A binder to the DUF6879 domain-containing protein from Actinopolyspora faces a chemically mixed surface, where charged, small polar and aromatic side chains lie close together. Burying such a surface means finding partners for polar groups that give up their water.

Target sequence: MTECTITGRDELRRLFTRFRDSAFRLEVHRHYQGSDGAEPLHRFLTGQPPDDTWIHPWLETVRSRTEHGARFQRVRVLAEPMTSYQLYARALALRCNIPAGEDIRTLSESRAGELELPGHDFWMFDARWVTTMHFDESGNFTGAEFITASDTVSQYREWARIAWQHSTSYETSPMGT

Starting minibinder sequence: MSFVKKLYEANGGDDRKAMLALFDMAGDVEDEVAKKGSKEEQKKVREIFSKLRKEMFDFFEELDKQ

Modelled complex:
């Protein structure tokens, strides 16, 4: 968030305004630390009204790109049952990301394991370039790699295809929410 | 004159086209070296394109300030 908090990743931000057709994200962590600390999650958990101003720049990017035909897709791998963070992320996605134009689907962790999906996050652009994203156990971003070599990108393309094919939308709630 | 500025100008001053051209070039060269190059050559090519990508993002950052 990670997509909502592009902290220390200005290069990745510049990719979101420059890819041609598609951006695909796999999310596999149960929790992500935002650059503004835990305030948005805390407001959610205590029933306080959300303050979504921090995500507005991202939503503007999504709207602008989808208005011109670009696609933003995500698959989120969810714990069974969802963690508190994942419930917050669902609420945020339904309120903000999806209305802005992101197509977000989910898979259970058990299903992701059966499908042998990778244990790290990534963005793939135009099915041709990949930025990996690595996080520690506390959900802090620890690094990224840019991948352009065809053989490696082909593996990520296959993972994205499999993840997307087997995922479902939040509205179907197959995860027992 | 930097390669990145030349690539940008060669693409009509279109930063999106310049970025796509660099990424396509990197992929093509990396693929060729993976087939025919030594491990040392593969490492060198990765280092070259990593540096060029950083330079391109720095150049784009300057454009975005304008």
């Amino acid at each position: 968030m990670t997509e909502c908090t592009i902290t220390g990743r200005d290069e990745l931000r510049r990719l979101f305004t420059r890819f041609r057709d598609s951006a695909f994200r796999l999310e596999v962590h149960r929790h992500y630390q935002g650059s503004d600390g835990a305030e948005p999650l805390h407001r959610f958990l205590t029933g306080q009204p959300p303050d979504d101003t921090w995500i507005h720049p991202w939503l503007e990017t999504v709207r602008s790109r989808t208005e011109h035909g670009a696609r933003f897709q995500r698959v989120r791998v969810l714990a069974e049952p969802m963690t508190s963070y994942q419930l917050y992320a669902r609420a945020l996605a339904l309120r903000c990301n999806i209305p802005a134009g992101e197509d977000i689907r989910t898979l259970s962790e058990s299903r992701a394991g059966e499908l042998e999906l990778p244990g790290h996050d990534f963005w793939m652009f135009d099915a041709r370039w990949v930025t990996t994203m690595h996080f520690d156990e506390s959900g802090n971003f620890t690094g990224a790699e840019f991948i352009t070599a065809s053989d490696t990108v082909s593996q990520y393309r296959e993972w994205a295809r499999i993840a997307w094919q087997h995922s479902t939308s939040y509205e179907t709630s197959p995860m027992g929410t | 004159m930097s390669f990145v500025k030349k690539l940008y100008e060669a693409n009509g001053g279109d930063d999106r086209k310049a970025m796509l051209a660099l990424f396509d070039m990197a992929g093509d060269v990396e693929d060729e070296v993976a087939k025919k190059g030594s491990k040392e050559e593969q490492k060198k090519v990765r280092e070259i394109f990593s540096k060029l990508r950083k330079e391109m993002f720095d150049f784009f950052e300057e454009l975005d300030k304008q």

All structures and binding effects here are computed, and none is an experimental finding. Each step mutates the running best, initially the starting design, which has no reliably modelled binding position.

In step 1, the binder carrying methionine 19 to tyrosine, leucine 20 to glutamate (both helix 2) and glutamate 61 to leucine (helix 3) is predicted to underperform the starting design. Neither version settles convincingly on the target, so contacts offer no explanation.

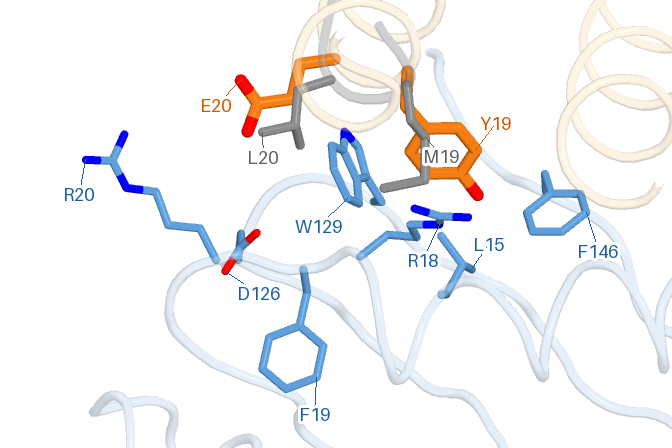
Methionine 19 to tyrosine and leucine 20 to glutamate near target Leu15, Arg18 and Trp129, with old side chains gray, new ones orange and target residues blue. Throughout, dashed lines are the polar contacts of just the one model drawn; the description keeps to bonds found in a majority of the models.

Step 2 combines methionine 19 to tryptophan, phenylalanine 23 to tyrosine and aspartate 24 to tyrosine, which lowers predicted affinity. Helix 2 gains aromatic bulk, but the binder's placement remains uncertain.

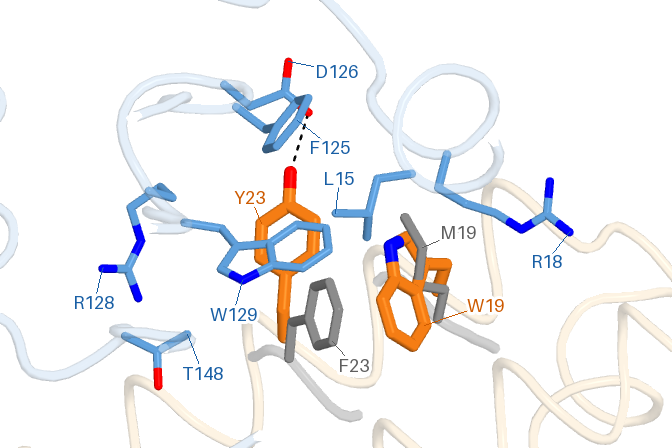
Phenylalanine 23 to tyrosine and methionine 19 to tryptophan, with target Leu15, Trp129 and Thr148.

After alanine 26 to serine in step 3, predicted binding improves greatly. A well-defined complex appears, with the new helix 2 hydroxyl hydrogen bonding to target Thr148. This directional bond may help fix the binder's position at little cost in bulk. The mutation is carried forward.

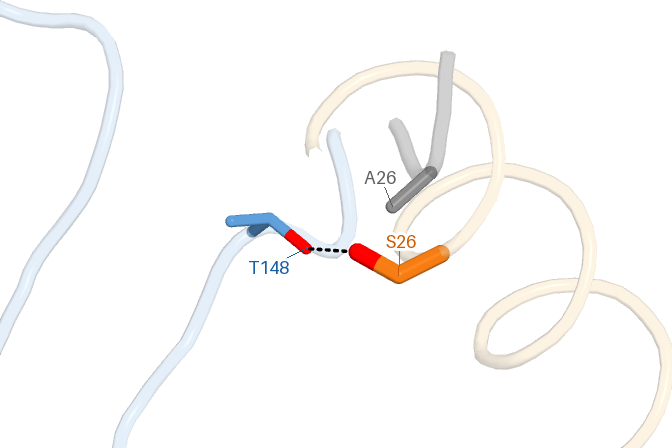
Alanine 26 to serine, with target Thr148.

Introduced in step 4, arginine 16 to asparagine severely compromises computed affinity. The helix 2 arginine forms a salt bridge with target Asp126 and lies against target Arg20 despite their like charge. Asparagine cannot supply that bridge, which may be why the binder loses its defined position.

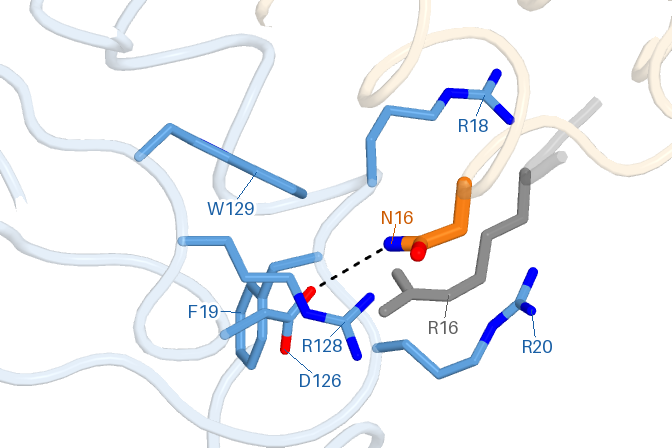
Arginine 16 to asparagine, with target Arg20 and Asp126.

In step 5, the binder carrying aspartate 58 to asparagine is predicted to fall far below the running best. Asp58, on helix 3, pairs with target Arg14, and the variant has no reliable placement. Because the amide is similar in size, the missing charge is the likely cause.

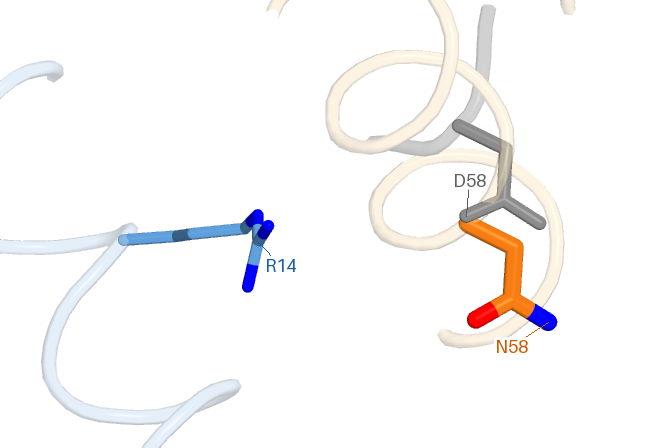
Aspartate 58 to asparagine, with target Arg14.

Step 6, lysine 43 to threonine, sharply lowers predicted affinity. The complex becomes uncertain even though this helix 3 lysine makes no persistent target contact, so the interface does not explain the loss.

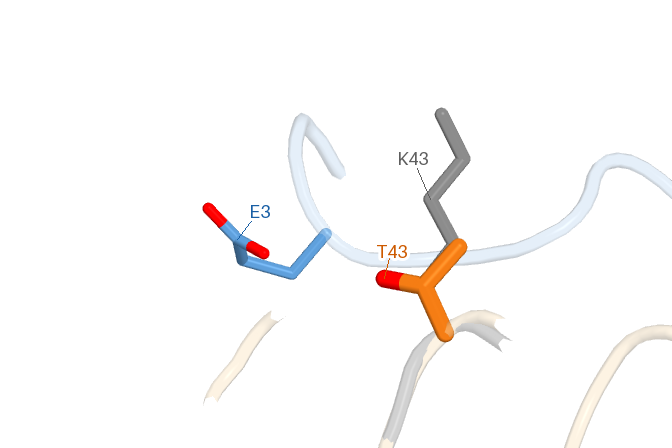
Lysine 43 to threonine, overlaid on the earlier complex, with target Glu3.

After arginine 16 to asparagine, phenylalanine 23 to tyrosine and aspartate 24 to serine in step 7, modelled binding improves. The binder shifts on the target. Asn16 gives up the Asp126 salt bridge and hydrogen bonds to the backbone of target Arg18. Phe23 lies against target Leu15, Trp129, Phe146 and Thr148, whereas Tyr23 meets Cys4, Leu15 and Phe146 and hydrogen bonds to Glu11. Ser24 only grazes the target, while binder Asp14 gains a salt bridge to target Arg20.

No single mutation can take the credit, and the contrast with step 4 suggests that the value of Asn16 depends on its neighbors. All three are carried forward.

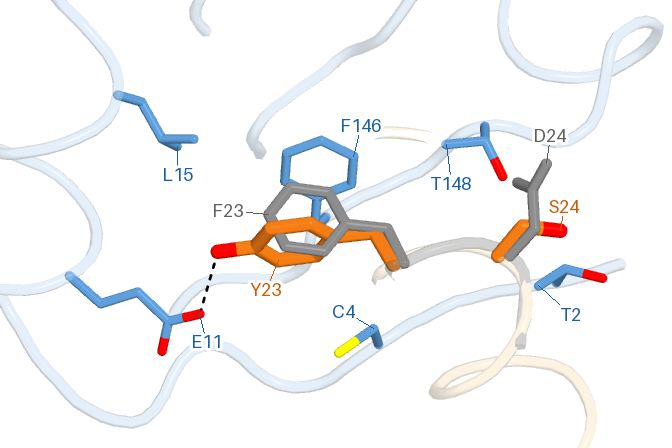
Phenylalanine 23 to tyrosine and aspartate 24 to serine, overlaid in the new position, with target Cys4, Glu11, Leu15 and Phe146.

Introduced together in step 8, aspartate 15 to glutamate, tyrosine 23 to phenylalanine and glutamate 61 to aspartate leave computed affinity much reduced. Position 15, on helix 2, keeps its salt bridge to target Arg18 but loses that to Arg20, and Phe23 cannot hydrogen bond to target Glu11. Asp61 pairs with target Arg18 as well as Arg14. The lost polar contacts may outweigh the gains, although their separate effects are unresolved.

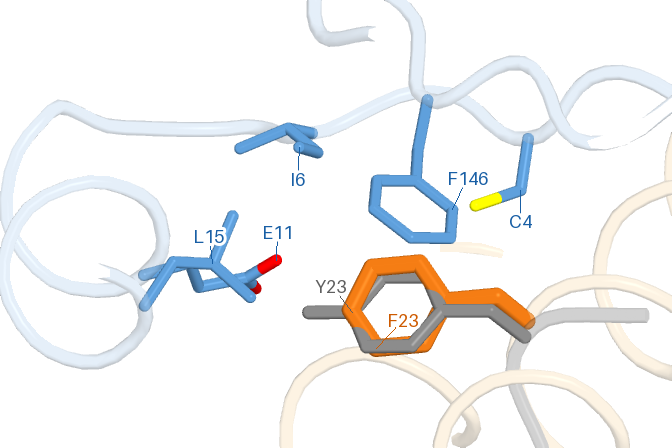
Tyrosine 23 to phenylalanine, with target Cys4, Glu11 and Phe146.

In step 9, the binder carrying serine 50 to asparagine, arginine 53 to glutamate and phenylalanine 60 to glutamine is predicted to underperform the running best by a wide margin. Originally, these helix 3 positions supply a hydrogen bond to target Thr7, a salt bridge to Glu11 and packing against Arg18, respectively. The variant docks differently, with Asn50 against target Arg20 and the other new residues scarcely engaged. Charge reversal beside Glu11 plausibly contributes.

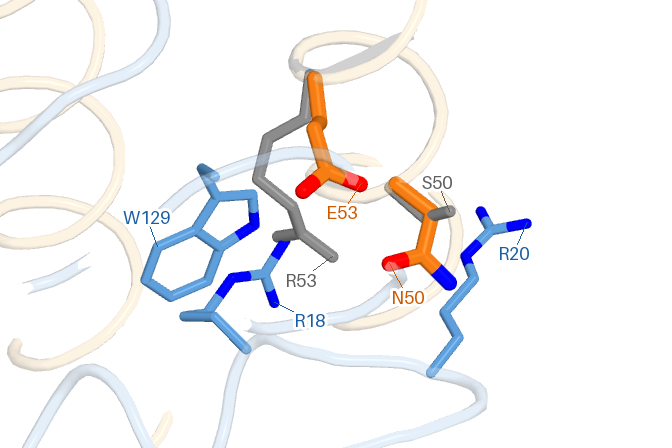
Arginine 53 to glutamate and serine 50 to asparagine, overlaid in the new position, with target Arg18, Arg20 and Trp129.

Step 10, methionine 19 to serine, greatly lowers predicted affinity. Met19 rests against target Leu15, Arg18 and Trp129, and with serine no dependable complex emerges. A short polar side chain probably cannot fill the space occupied by the flexible, nonpolar methionine.

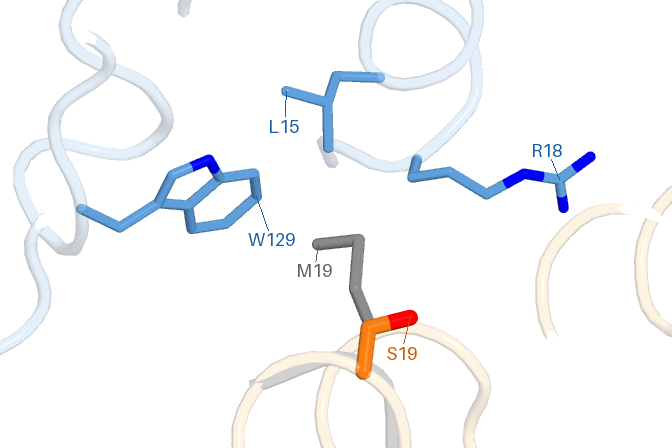
Methionine 19 to serine, overlaid on the earlier complex, with target Leu15, Arg18 and Trp129.

After leucine 20 to threonine in step 11, predicted binding improves. Leucine's packing against target Trp129 and Phe146 gives way to a hydrogen bond with Trp129. Binder Asn16 gains contact with that tryptophan and Tyr23 with target Glu11, although Met19 and Tyr23 lose target Leu15. A compact polar residue appears to suit the indole, which offers an NH group as well as a nonpolar face. The mutation is carried forward.

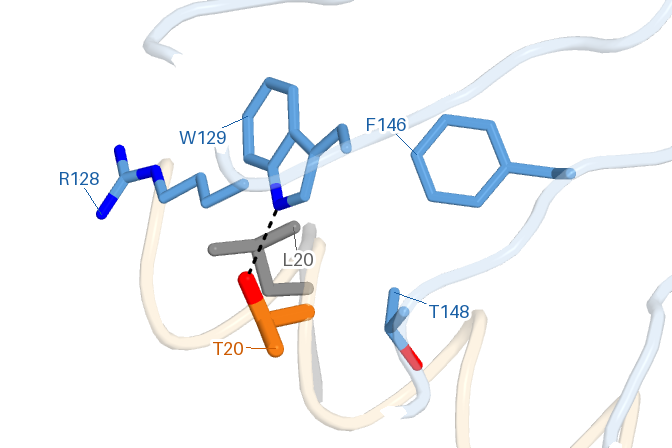
Leucine 20 to threonine, with target Trp129 and Phe146.

Introduced in step 12, serine 50 to threonine compromises computed affinity. Ser50 touches and hydrogen bonds to target Thr7, but threonine holds no lasting contact despite keeping a hydroxyl. Binder Glu30 also loses its hydrogen bonds to target Thr5, and Ser26 its contact with Cys4. The added methyl may disturb a close fit along this stretch.

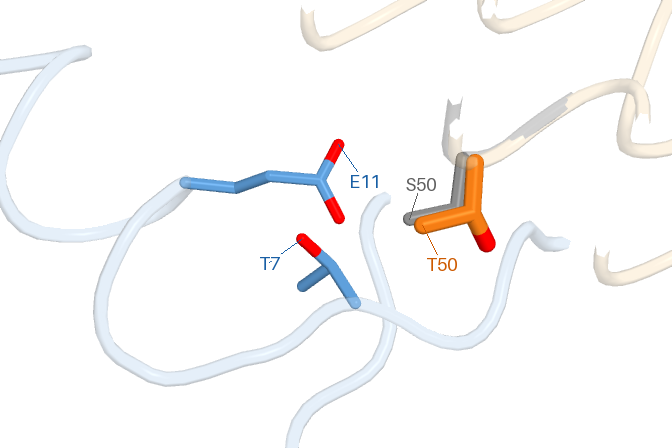
Serine 50 to threonine, with target Thr7 and Glu11.

In step 13, the binder carrying asparagine 16 to arginine, phenylalanine 57 to aspartate and glutamate 61 to aspartate is predicted to bind far more weakly than the running best. It has no trustworthy placement. Asn16 normally hydrogen bonds to target Arg128 and the Arg18 backbone, Phe57 on helix 3 covers Arg14, Leu15 and Arg18, and Glu61 pairs with Arg14. Both added positive charge among arginines and lost aromatic packing could contribute.

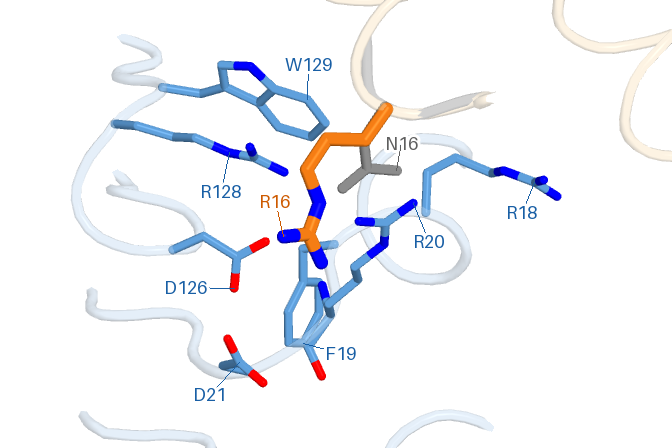
Asparagine 16 to arginine, overlaid on the earlier complex, with target Arg18, Arg20 and Arg128.

Step 14, arginine 46 to threonine, leaves predicted affinity about unchanged. The helix 3 arginine leans on target Thr5, whereas threonine merely brushes Thr7, suggesting that this packing adds little. The running best keeps Arg46.

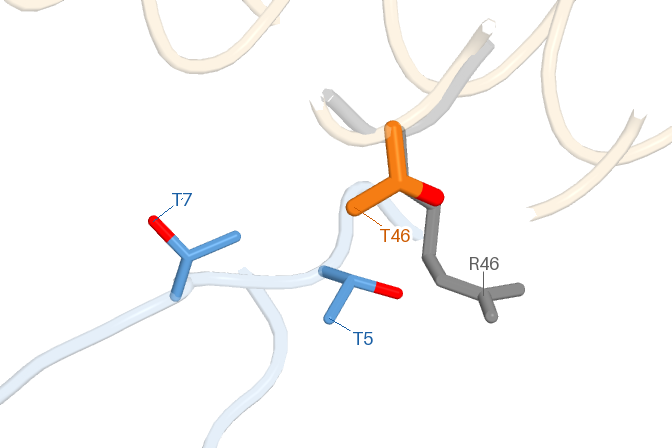
Arginine 46 to threonine, with target Thr5 and Thr7.

After phenylalanine 60 to valine in step 15, modelled binding deteriorates. Valine still touches target Arg18, but binder Glu30 and Arg46 lose their contacts with target Thr5. A broad ring may support the arginine better and thereby steady the whole binder.

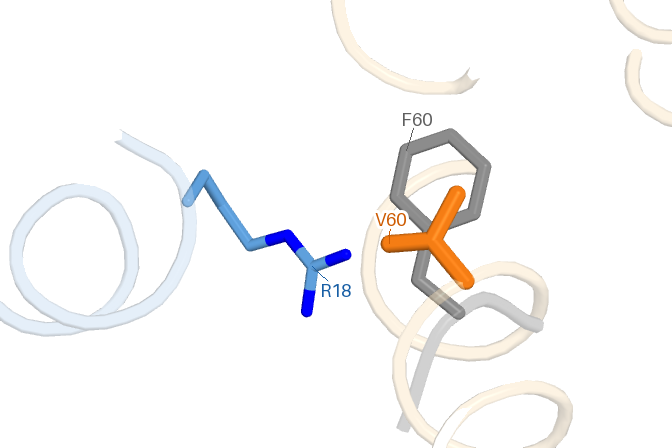
Phenylalanine 60 to valine, with target Arg18.

Introduced in step 16, tyrosine 23 to serine greatly reduces computed affinity. Tyrosine's packing on target Cys4, Glu11 and Phe146 disappears, along with its hydrogen bond to Glu11. The binder shifts, Ser23 bonds to target Trp129, and Thr20 loses its own bond there. A hydroxyl without the ring's reach and surface appears insufficient.

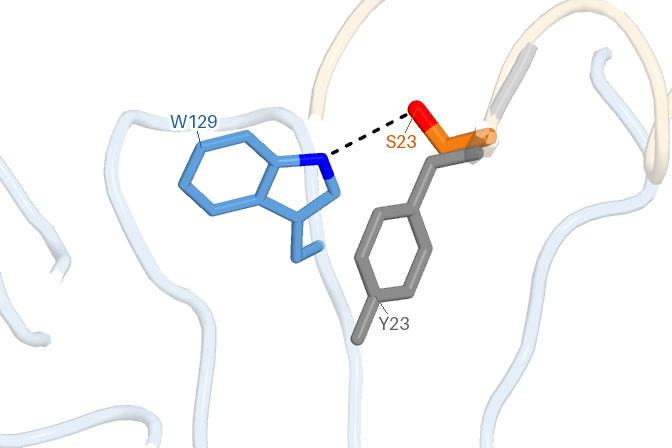
Tyrosine 23 to serine, overlaid in the new position, with target Trp129.

In step 17, the binder carrying aspartate 15 to glycine, aspartate 28 to proline and phenylalanine 57 to methionine is predicted to fall well short of the running best. No clear complex forms. The mutations remove the Asp15 salt bridges to target Arg18 and Arg20, and the ring covering Leu15. Asp28 hardly contacts the target, but proline and glycine could both destabilize helix 2, so the cause remains unresolved.

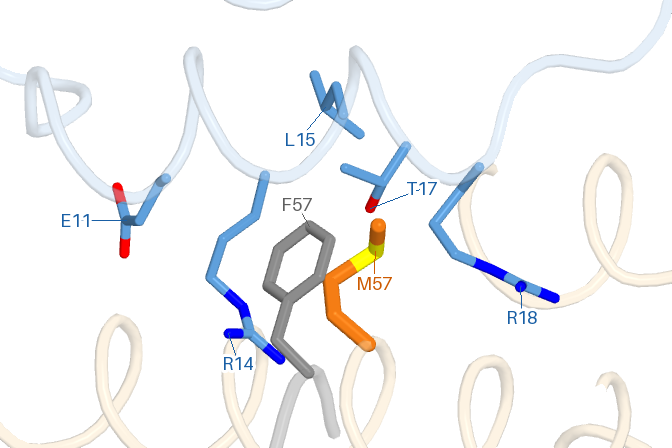
Phenylalanine 57 to methionine, with target Arg14, Leu15 and Arg18.

The best design overall comes from step 11 and carries Asn16, Thr20, Tyr23, Ser24 and Ser26. It has a confidently modelled interface and far better predicted binding than the starting design.

Final sequence: MSFVKKLYEANGGDDNKAMTALYSMSGDVEDEVAKKGSKEEQKKVREIFSKLRKEMFDFFEELDKQ

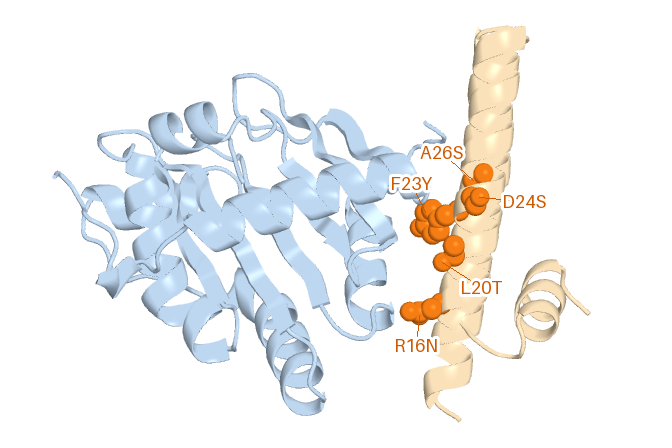
The final complex, with the target pale blue, the binder pale orange and side chains that differ from the start as orange spheres.

The predictions favor a binder that meets target Arg14, Arg18 and Arg20 with carboxylates, supplied by Asp14, Asp15, Asp58, Glu61 and Asp64. Of these, only Asp58 is tested alone, in an earlier binding position. Substantial nonpolar side chains at binder positions 19, 57 and 60 cover the target's Arg14 to Arg18 segment, while tyrosine at 23 combines packing with a hydrogen bond to target Glu11, which binder Arg53 also engages.

Elsewhere, the models favor compact polar residues: Asn16, in its final context, and Thr20 beside target Trp129, Ser26 against Cys4, and Ser50 at Thr7. Binder Glu30 adds hydrogen bonds to target Thr5, while position 46 tolerates threonine. The predictions disfavor shrinking positions 19, 23 or 60, neutralizing 58, branching at 50 and, for reasons the contacts do not reveal, threonine at 43.